# Shaping a nanobody against a DUF1488 family protein

The target is a DUF1488 family protein from Pigmentiphaga litoralis, possibly a single domain of it, and the binder is a nanobody. All structures and binding effects here come from a computer model, and none is measured.

Target sequence: MTNQTAAGNTPVVDGTGVRFTLFHDTRGPVVVEIARSTLRRIFQARSDAPDDLLDAYVNHQARIHQVATVKVPSDGMLLLSDGDFASNPPNPSHS

Starting nanobody: QVQLQESGGGLVQPGGSLRLSCAASGSIFSIRDAGWYRQAPGKQRELVAAISGDGGTKYADSVKGRFTISRDNAKNTVYLQMNSLKPEDTAVYYCTAVFQNLPQKYWGQGTQVTVSS

Backbone model:
């Protein structure tokens, strides 16, 4: 359990997925949602049950936060989905 | 409507202290996550300190050990205690918050802090 000296982030599971707040260096707090389907398909959540979704988020938190930091929009809530987590960066279309 | 109002800024000599306050009004919901950003003229706004709903804190390296963020949930207010102030801390300081059950972020209007001999 994270204590008072660590930068805490208390994720909340809802019907859409897992929601958390990221403090961006320049743009302020960003409310981020990672889709339920993405946690299932990309991060191997065992089921749609809240505990399983949360476990998948926690187990991959560093990668999820890194991608969220890069994708930050100018306004509004950020949604992360499968495309944000491609395993191989796409090459020019000669492949 | 929901507003964040900063107070406590001003002119102070190097080595001095100030305490900034950020009070929420117009909302029936508590502050969930809050932070202080600052912007000096001609510079990008930067994170100074943040406090999350679980009590975790985060500080810019330039202020660690000198600044302390805290909150009073009964007053729906967030504080920034600023000690050992330097001329480099001169900026407009902005409070920001996300409230329980609301997805959008809110910003205060800013309060000027000037550290000068």
């Amino acid at each position: 359990m994270t204590n008072q000296t660590a930068a805490g982030n208390t994720p909340v599971v809802d019907g859409t997925g897992v929601r958390f707040t990221l403090f961006h260096d320049t743009r302020g707090p960003v409310v981020v949602e990672i889709a339920r389907s993405t946690l299932r398909r990309i991060f191997q959540a065992r089921s749609d049950a809240p505990d399983d979704l949360l476990d998948a988020y926690v187990n991959h938190q560093a990668r999820i936060h890194q991608v969220a930091t890069v994708k930050v929009p100018s306004d509004g809530m950020l949604l992360l989905s499968d495309g944000d987590f491609a395993s191989n960066p796409p090459n020019p279309s000669h492949s | 409507q929901v507003q964040l109002q900063e107070s406590g800024g001003g002119l102070v000599q190097p080595g001095g202290s100030l305490r900034l306050s950020c009070a929420a009004s117009g909302s029936i919901f508590s502050i969930r996550d809050a932070g202080w950003y600052r912007q000096a003229p001609g510079k990008q706004r930067e994170l100074v300190a943040a406090i999350s709903g679980d009590g975790g804190t985060k500080y810019a390296d330039s202020v660690k050990g000198r600044f302390t963020i805290s909150r009073d949930n009964a007053k729906n207010t967030v504080y920034l205690q600023m000690n050992s102030l330097k001329p480099e801390d001169t900026a407009v300081y902005y409070c920001t918050a996300v409230f329980q059950n609301l997805p959008q972020k809110y910003w205060g209007q800013g309060t000027q802090v000037t550290v000068s001999s």

Residues are numbered sequentially along each chain, without an antibody numbering scheme. The nanobody starts out lying across the target's strands and their neighboring loops. In CDR1, Asp33 hydrogen-bonds to target Thr21 and rests against Phe23, while CDR2 meets the target stretch from Ala7 to Thr10. In CDR3, Thr96, Val98 and Lys105 gather around target Pro29. The framework takes part too, with Tyr37, Arg45, Leu47 and Trp107 lining the target segment from Phe23 to Gly28.

Each design makes swaps in the nanobody and is compared with the reference, meaning the best design so far.

## 1. Design F99L

Phe99 lies in CDR3 and has no steady contact with the target.

Binding is predicted to be essentially unchanged, so the starting design remains the reference. Leucine makes no lasting contact either, which probably explains why the ring is dispensable.

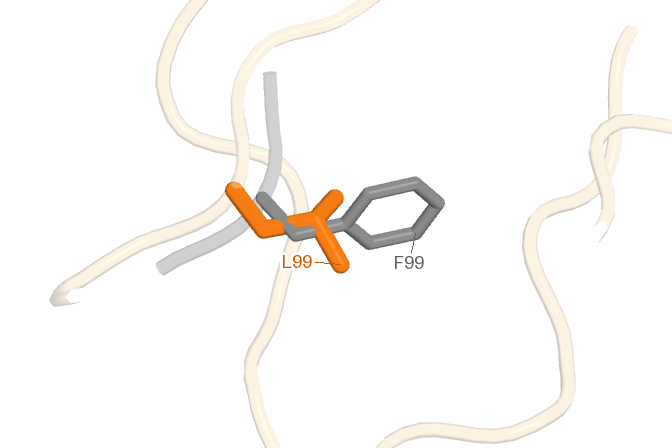
The F99L site, with no target residue near enough to draw; close-ups show the old side chain in gray, the new one in orange and target residues in blue. Throughout, dashed lines are the polar contacts of just the one model drawn; the text goes by what most predictions agree on, which may be fewer bonds.

## 2. Design K105V

Lys105, in CDR3, leans on target Pro29 and hydrogen-bonds to the backbone of target Arg27.

The swap is predicted to strengthen binding, and this design becomes the reference. Valine keeps the Pro29 contact, while the binder's Arg45 takes over the bond to Arg27. Framework residues Tyr37 and Trp107 now reach Pro29 as well, although Val98 loses it and Tyr37 gives up some other contacts. A compact nonpolar side chain plausibly suits the proline ring better than a long, charged one.

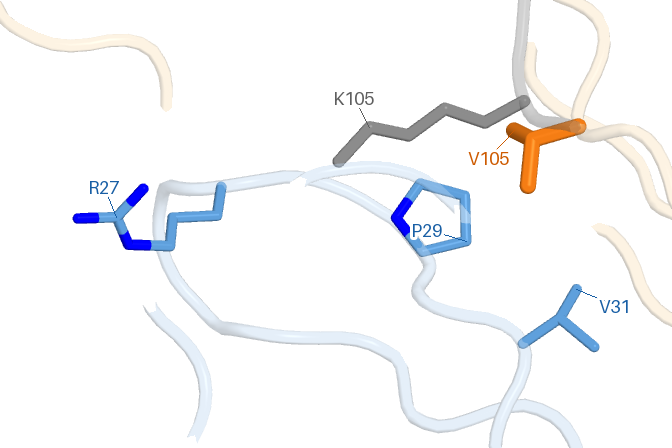
K105V beside target Arg27, Pro29 and Val31.

## 3. Design R32V with T96I

In the reference, Arg32 of CDR1 lies against target Thr10 and Val12, and Thr96 of CDR3 against target Pro29.

The pair is predicted to weaken binding and is dropped. Val32 reaches only Thr10, while Ile96 stays on Pro29. The binder's Asp33 loses its hold on target Thr21, which Val98 now touches. Losing that hydrogen bond may be the cost, but either swap could be responsible.

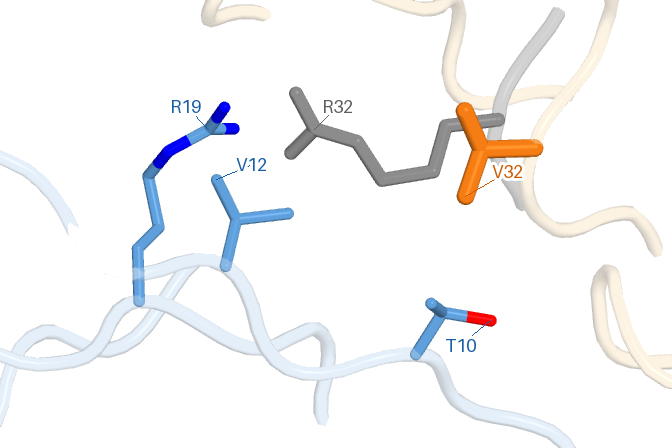
R32V near target Thr10, Val12 and Arg19.

## 4. Design I31R with P103V

Ile31, in CDR1, has no regular partner on the target. Pro103, in CDR3, only grazes target Arg19 and Val31.

This design scores above the reference and replaces it, so both swaps carry forward. Arg31 makes no steady contact, but Val103 settles against target Val31 and Met77. The binder's Val98 gains contacts with target Thr21 and Pro29, and Gln100 bonds to the backbone of target Thr10. Better nonpolar packing by CDR3 is a plausible explanation, though neither swap is tested alone.

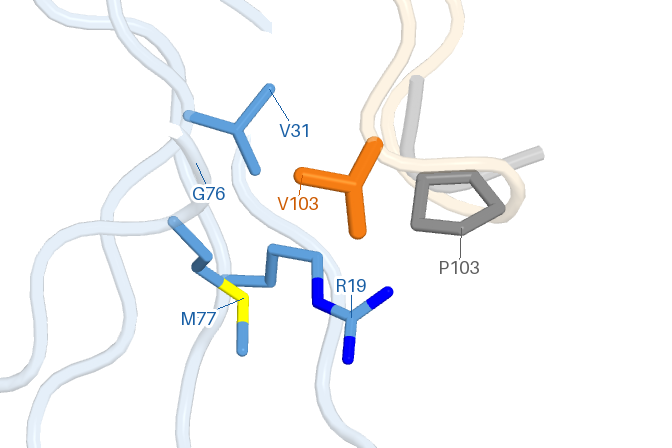
P103V with target Arg19, Val31, Gly76 and Met77.

## 5. Design V105G

Val105 rests on target Pro29, and glycine removes its side chain altogether.

The calculation disfavors the swap, and valine stays. Gly105 has no stable contact with the target. This suggests that valine contributes packing of its own, beyond relieving the site of a lysine.

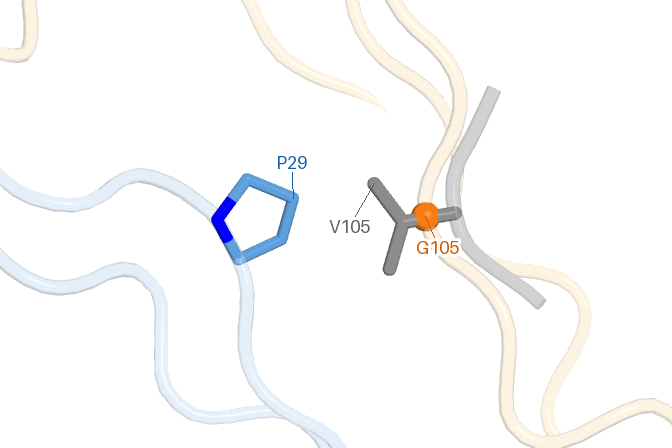
V105G next to target Pro29.

## 6. Design A34S with G55W

Ala34 of CDR1 just brushes target Phe23, while Gly55 of CDR2 makes no lasting contact.

The swaps are predicted to be tolerated but bring no gain, and the reference stands. Ser34 is as marginal as alanine, and Trp55 finds no partner. Even a large aromatic side chain seems to add little where it does not meet the target.

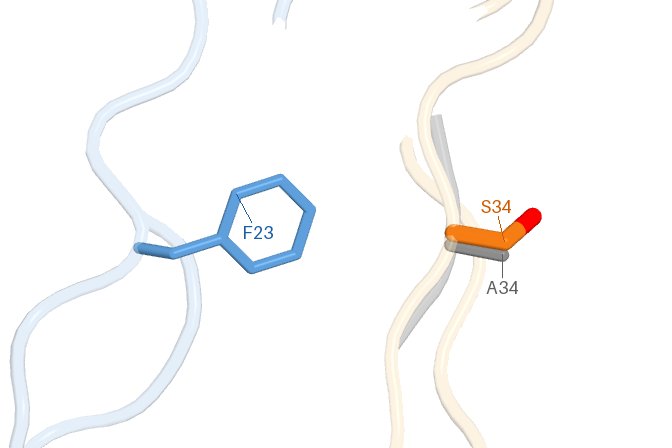
A34S near target Phe23.

## 7. Design V105L

Val105, the CDR3 residue on target Pro29, is lengthened by one carbon and has its branch moved outward.

Binding is predicted to weaken sharply, so the reference is kept. Leucine still touches Pro29 and also reaches target Gly76. Across the interface, however, Asp33 loses target Asn9 and the Thr10 backbone, and Ser52 loses its packing against target Gly8. The longer side chain may shift the whole nanobody, so an added local contact can be a poor trade.

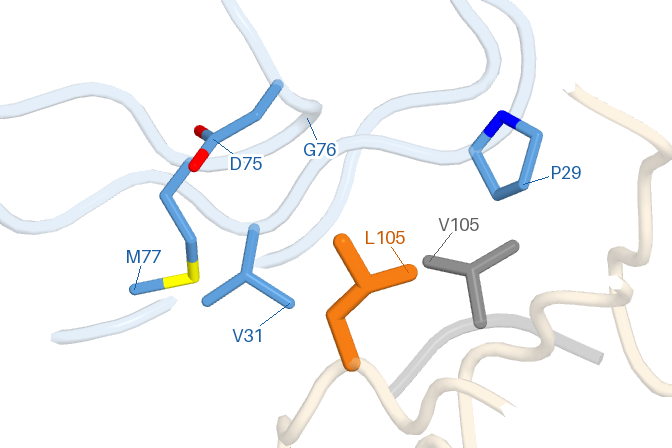
V105L among target Pro29, Val31, Asp75, Gly76 and Met77.

## 8. Design D33Y with T96L

Asp33 hydrogen-bonds to target Thr10 and Thr21 and also contacts Asn9 and Phe23. Thr96 sits against target Pro29.

The design scores far below the reference and is discarded. The model cannot place it reliably on the target, so there are no new contacts to read. Both swaps add bulk within the interface, and tyrosine removes a carboxylate well suited to threonine hydroxyls. Either change could disrupt the fit.

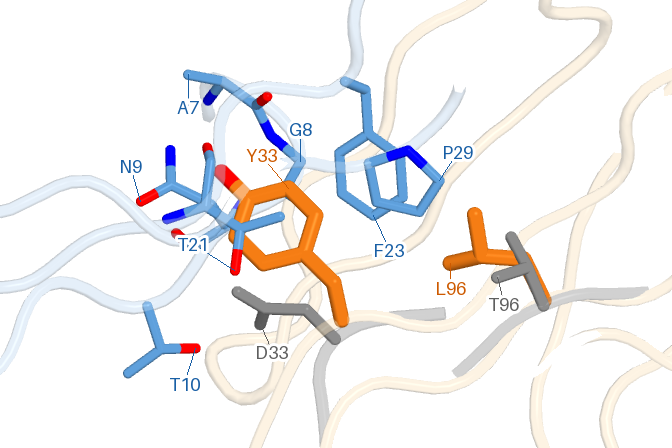
D33Y and T96L laid onto the reference pose, with target residues including Asn9, Thr10, Thr21, Phe23 and Pro29.

## 9. Design V98Y

Val98, in CDR3, lies against target Thr21 and Pro29.

Tyrosine is predicted to be very damaging and is not kept. It retains Thr21 but trades Pro29 for target Val31, while the binder's Val103 picks up target Arg19. Asp33 loses target Asn9 and the Thr10 backbone, and Ser52 also parts from Asn9. The ring is probably too large to sit here without displacing the other loops.

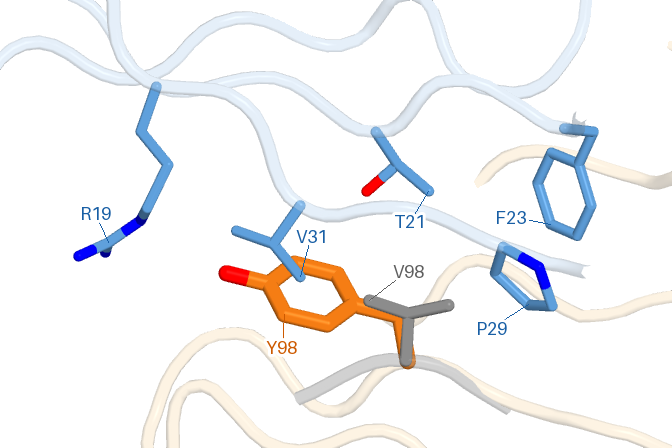
V98Y amid target Arg19, Thr21, Phe23, Pro29 and Val31.

## 10. Design G35D with D54E

Gly35 of CDR1 is in glancing contact with target Phe23, as Asp54 of CDR2 is with target Thr10.

The calculation strongly disfavors the pair, leaving the reference in place. No dependable bound arrangement emerges. A charge introduced beside a phenyl ring, where glycine took up almost no room, is a reasonable suspect, but the longer acid at position 54 cannot be cleared.

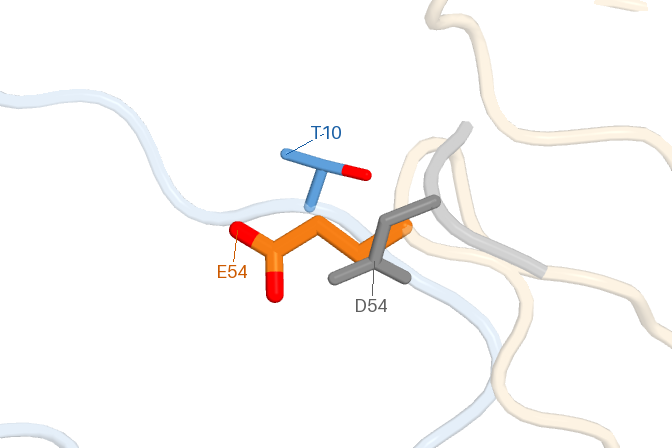
D54E laid onto the reference pose, beside target Thr10.

## 11. Design S52N with V98I

Ser52, in CDR2, fits against target Gly8 and Asn9. Val98 touches target Thr21 and Pro29.

Together the swaps are predicted to impair binding severely, and neither is kept. Ile98 preserves valine's contacts and adds target Val31, while Asn52 holds only Gly8. Asp33 again loses target Asn9 and the Thr10 backbone, and Gln100 stops packing against target Arg19. Both side chains grow modestly, and either may crowd a close fit.

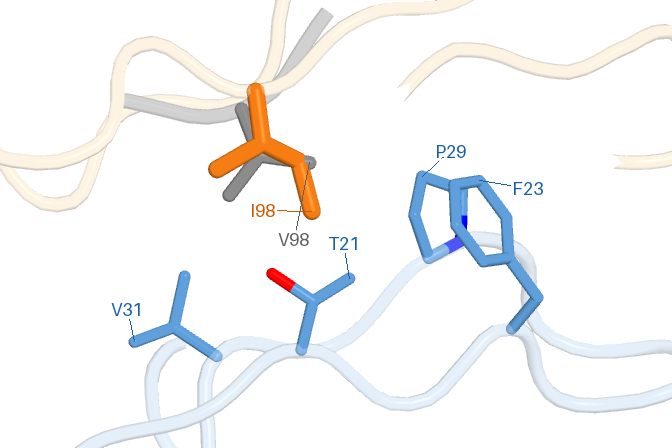
V98I with target Thr21, Phe23, Pro29 and Val31.

## 12. Design K58T with V98F

Lys58 of CDR2 contacts target Ala7, and Val98 spans target Thr21 and Pro29.

This design falls far below the reference and is set aside. Thr58 keeps Ala7, but Phe98 leaves both of valine's partners for target Val31. Nearby, the binder's Gln100 loses its bonds to target Thr10 and Arg19 and its contact with Phe20. The resemblance to V98Y points to bulk at position 98, although K58T may contribute.

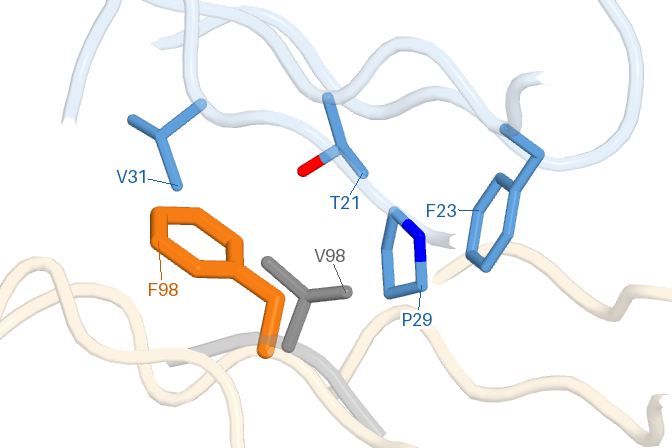
V98F near target Thr21, Phe23, Pro29 and Val31.

## 13. Design T96G

Thr96 sits at the base of CDR3, against target Pro29.

Removing its side chain is predicted to weaken binding greatly, so threonine stays. Glycine hardly reaches Pro29. Val98 gains target Val31, but Leu47 loses target Phe23, and Asp33 loses target Asn9 and the Thr10 backbone. Threonine probably fills a space of just its size and helps set how the nanobody sits.

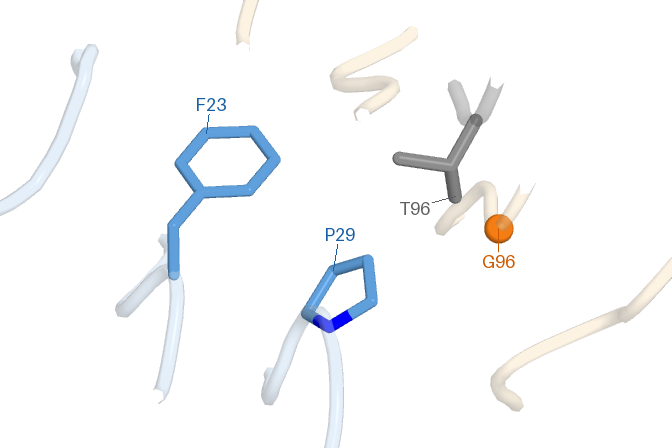
T96G beside target Phe23 and Pro29.

## 14. Design T57E with Q100M

Thr57 of CDR2 skims target Thr5 and Ala6. Gln100 of CDR3 hydrogen-bonds to target Thr21 and the Thr10 backbone, lies against Arg19 and Phe20, and bonds to Arg19 through its own backbone.

The design scores level with the reference, which is retained. Glu57 has no steady contact. Met100 gives up the bonds to Thr10 and Thr21, keeps the Arg19 and Phe20 interactions, and adds target Val12. Nonpolar packing may be able to stand in for glutamine's hydrogen bonds.

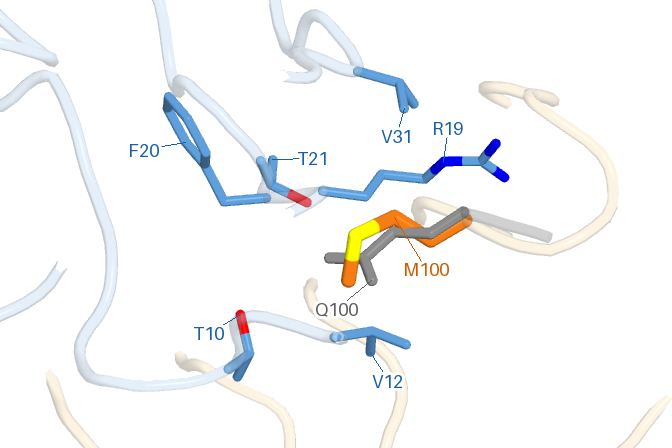
Q100M with target Thr10, Val12, Arg19, Phe20, Thr21 and Val31.

## 15. Design Q100I with N101W

Gln100 contacts target Thr10, Arg19, Phe20 and Thr21. Its neighbor Asn101 only just reaches target Arg19.

The pair is predicted to improve binding and becomes the reference. Like methionine, Ile100 packs against target Val12, Arg19 and Phe20 and keeps the backbone bond to Arg19. Trp101 extends the interface along the target strand bearing Val12 and Asp14. Covering more of this surface probably helps, though the gain cannot be divided between the swaps.

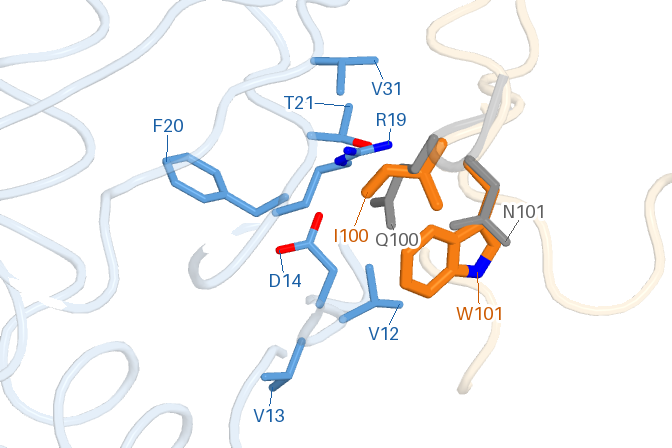
Q100I and N101W with target residues including Val12, Asp14, Arg19 and Phe20.

## 16. Design I100W

Ile100 nestles against target Val12, Arg19 and Phe20, with a backbone bond to Arg19.

The calculation heavily disfavors tryptophan, and isoleucine stays. Trp100 keeps Val12 and the backbone bond but no longer packs on Arg19 or Phe20. Trp101 loses target Asp14, while Tyr37 gains target Phe23. A site that accepts glutamine, methionine and isoleucine is apparently too tight for an indole ring.

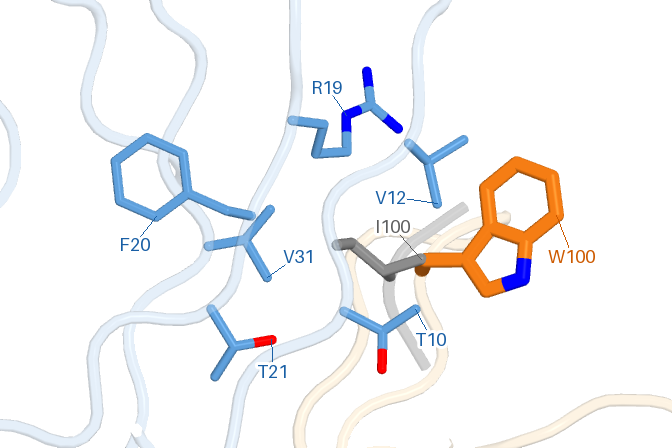
I100W among target Thr10, Val12, Arg19, Phe20, Thr21 and Val31.

## 17. Design T96K

Thr96, the small polar residue against target Pro29, becomes long and positively charged.

The swap is predicted to be severely damaging and is dropped. The model finds no convincing way to seat this variant. Lysine would likely force both bulk and charge into a snug site. With the glycine result, this suggests a narrow size preference, consistent with the paired designs carrying isoleucine or leucine here.

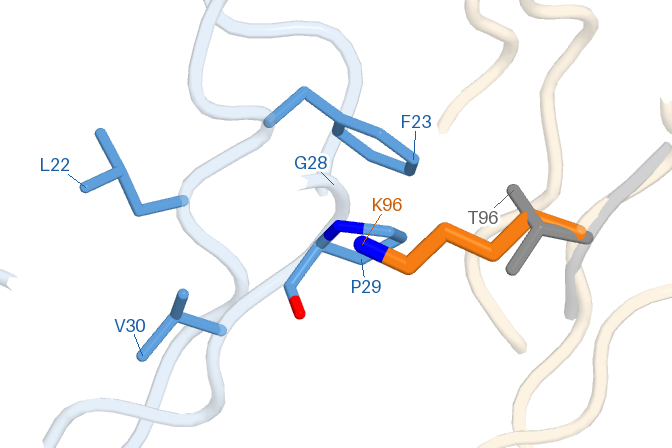
T96K laid onto the reference pose, near target Leu22, Phe23, Gly28, Pro29 and Val30.

## 18. Design D33K with D54Q

Asp33 bonds to target Thr10 and Thr21 and touches Asn9 and Phe23. Asp54 lies at the fringe of target Thr10.

The design scores far below the reference and is not adopted. Lys33 still lies against Thr21 and Phe23 but makes none of aspartate's hydrogen bonds, and Gln54 remains peripheral. Ser52 loses target Asn9 and Gly53 its backbone bond to target Thr10, although Tyr37 gains target Phe23. The lost polar network is the likeliest cause, but D33K is not tested alone.

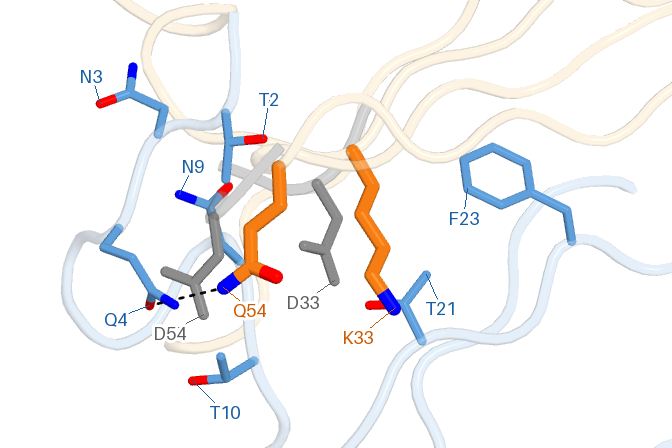
D33K and D54Q with target residues including Asn9, Thr10, Thr21 and Phe23.

## What this target wants from a binder

The best design overall is design 15, which carries I31R, Q100I, N101W, P103V and K105V. It is predicted to bind much more strongly than the starting nanobody, and the model is confident of its interface.

Final nanobody: QVQLQESGGGLVQPGGSLRLSCAASGSIFSRRDAGWYRQAPGKQRELVAAISGDGGTKYADSVKGRFTISRDNAKNTVYLQMNSLKPEDTAVYYCTAVFIWLVQVYWGQGTQVTVSS

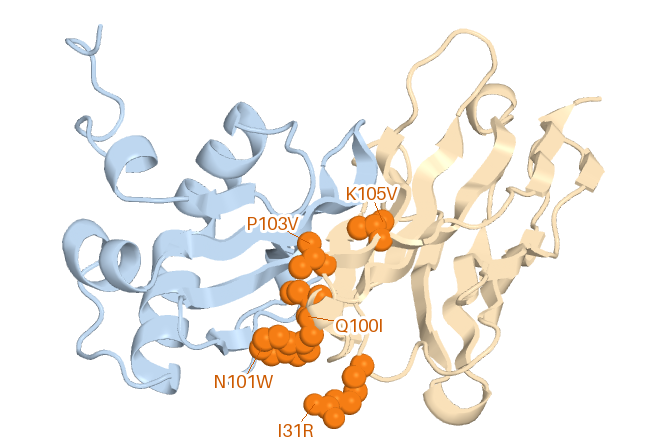
The final complex, with the target in pale blue, the binder in pale orange and side chains that differ from the start as orange spheres.

Around target Pro29, the predictions favor compact binder side chains: Thr96, Val98 and Val105, flanked by framework Tyr37 and Trp107. Size matters in both directions, since glycine at 96 or 105 is disfavored, as are lysine at 96, tyrosine at 98 and leucine at 105.

At target Gly8 to Thr10 and Thr21, the predictions favor keeping short residues that can hydrogen-bond, namely Asp33, Ser52 and the backbone of Gly53. The evidence for Asp33 and Ser52 comes from paired swaps, but Asp33 also loses contacts in several disfavored designs that leave it unchanged. Binder Leu47 and Ala50 cover target Phe23 in the final model, and neither is varied.

The favored additions are nonpolar residues in CDR3: a medium-sized Ile100 against target Val12, Arg19 and Phe20, a broad Trp101 over Val12 and Asp14, and Val103 against Val31 and Met77. Swaps at positions without steady contact, such as 55 and 99, appear to change little. Above all, the predictions argue against adding bulk or charge to the closely fitted center, where a new local contact tends to come at the expense of others.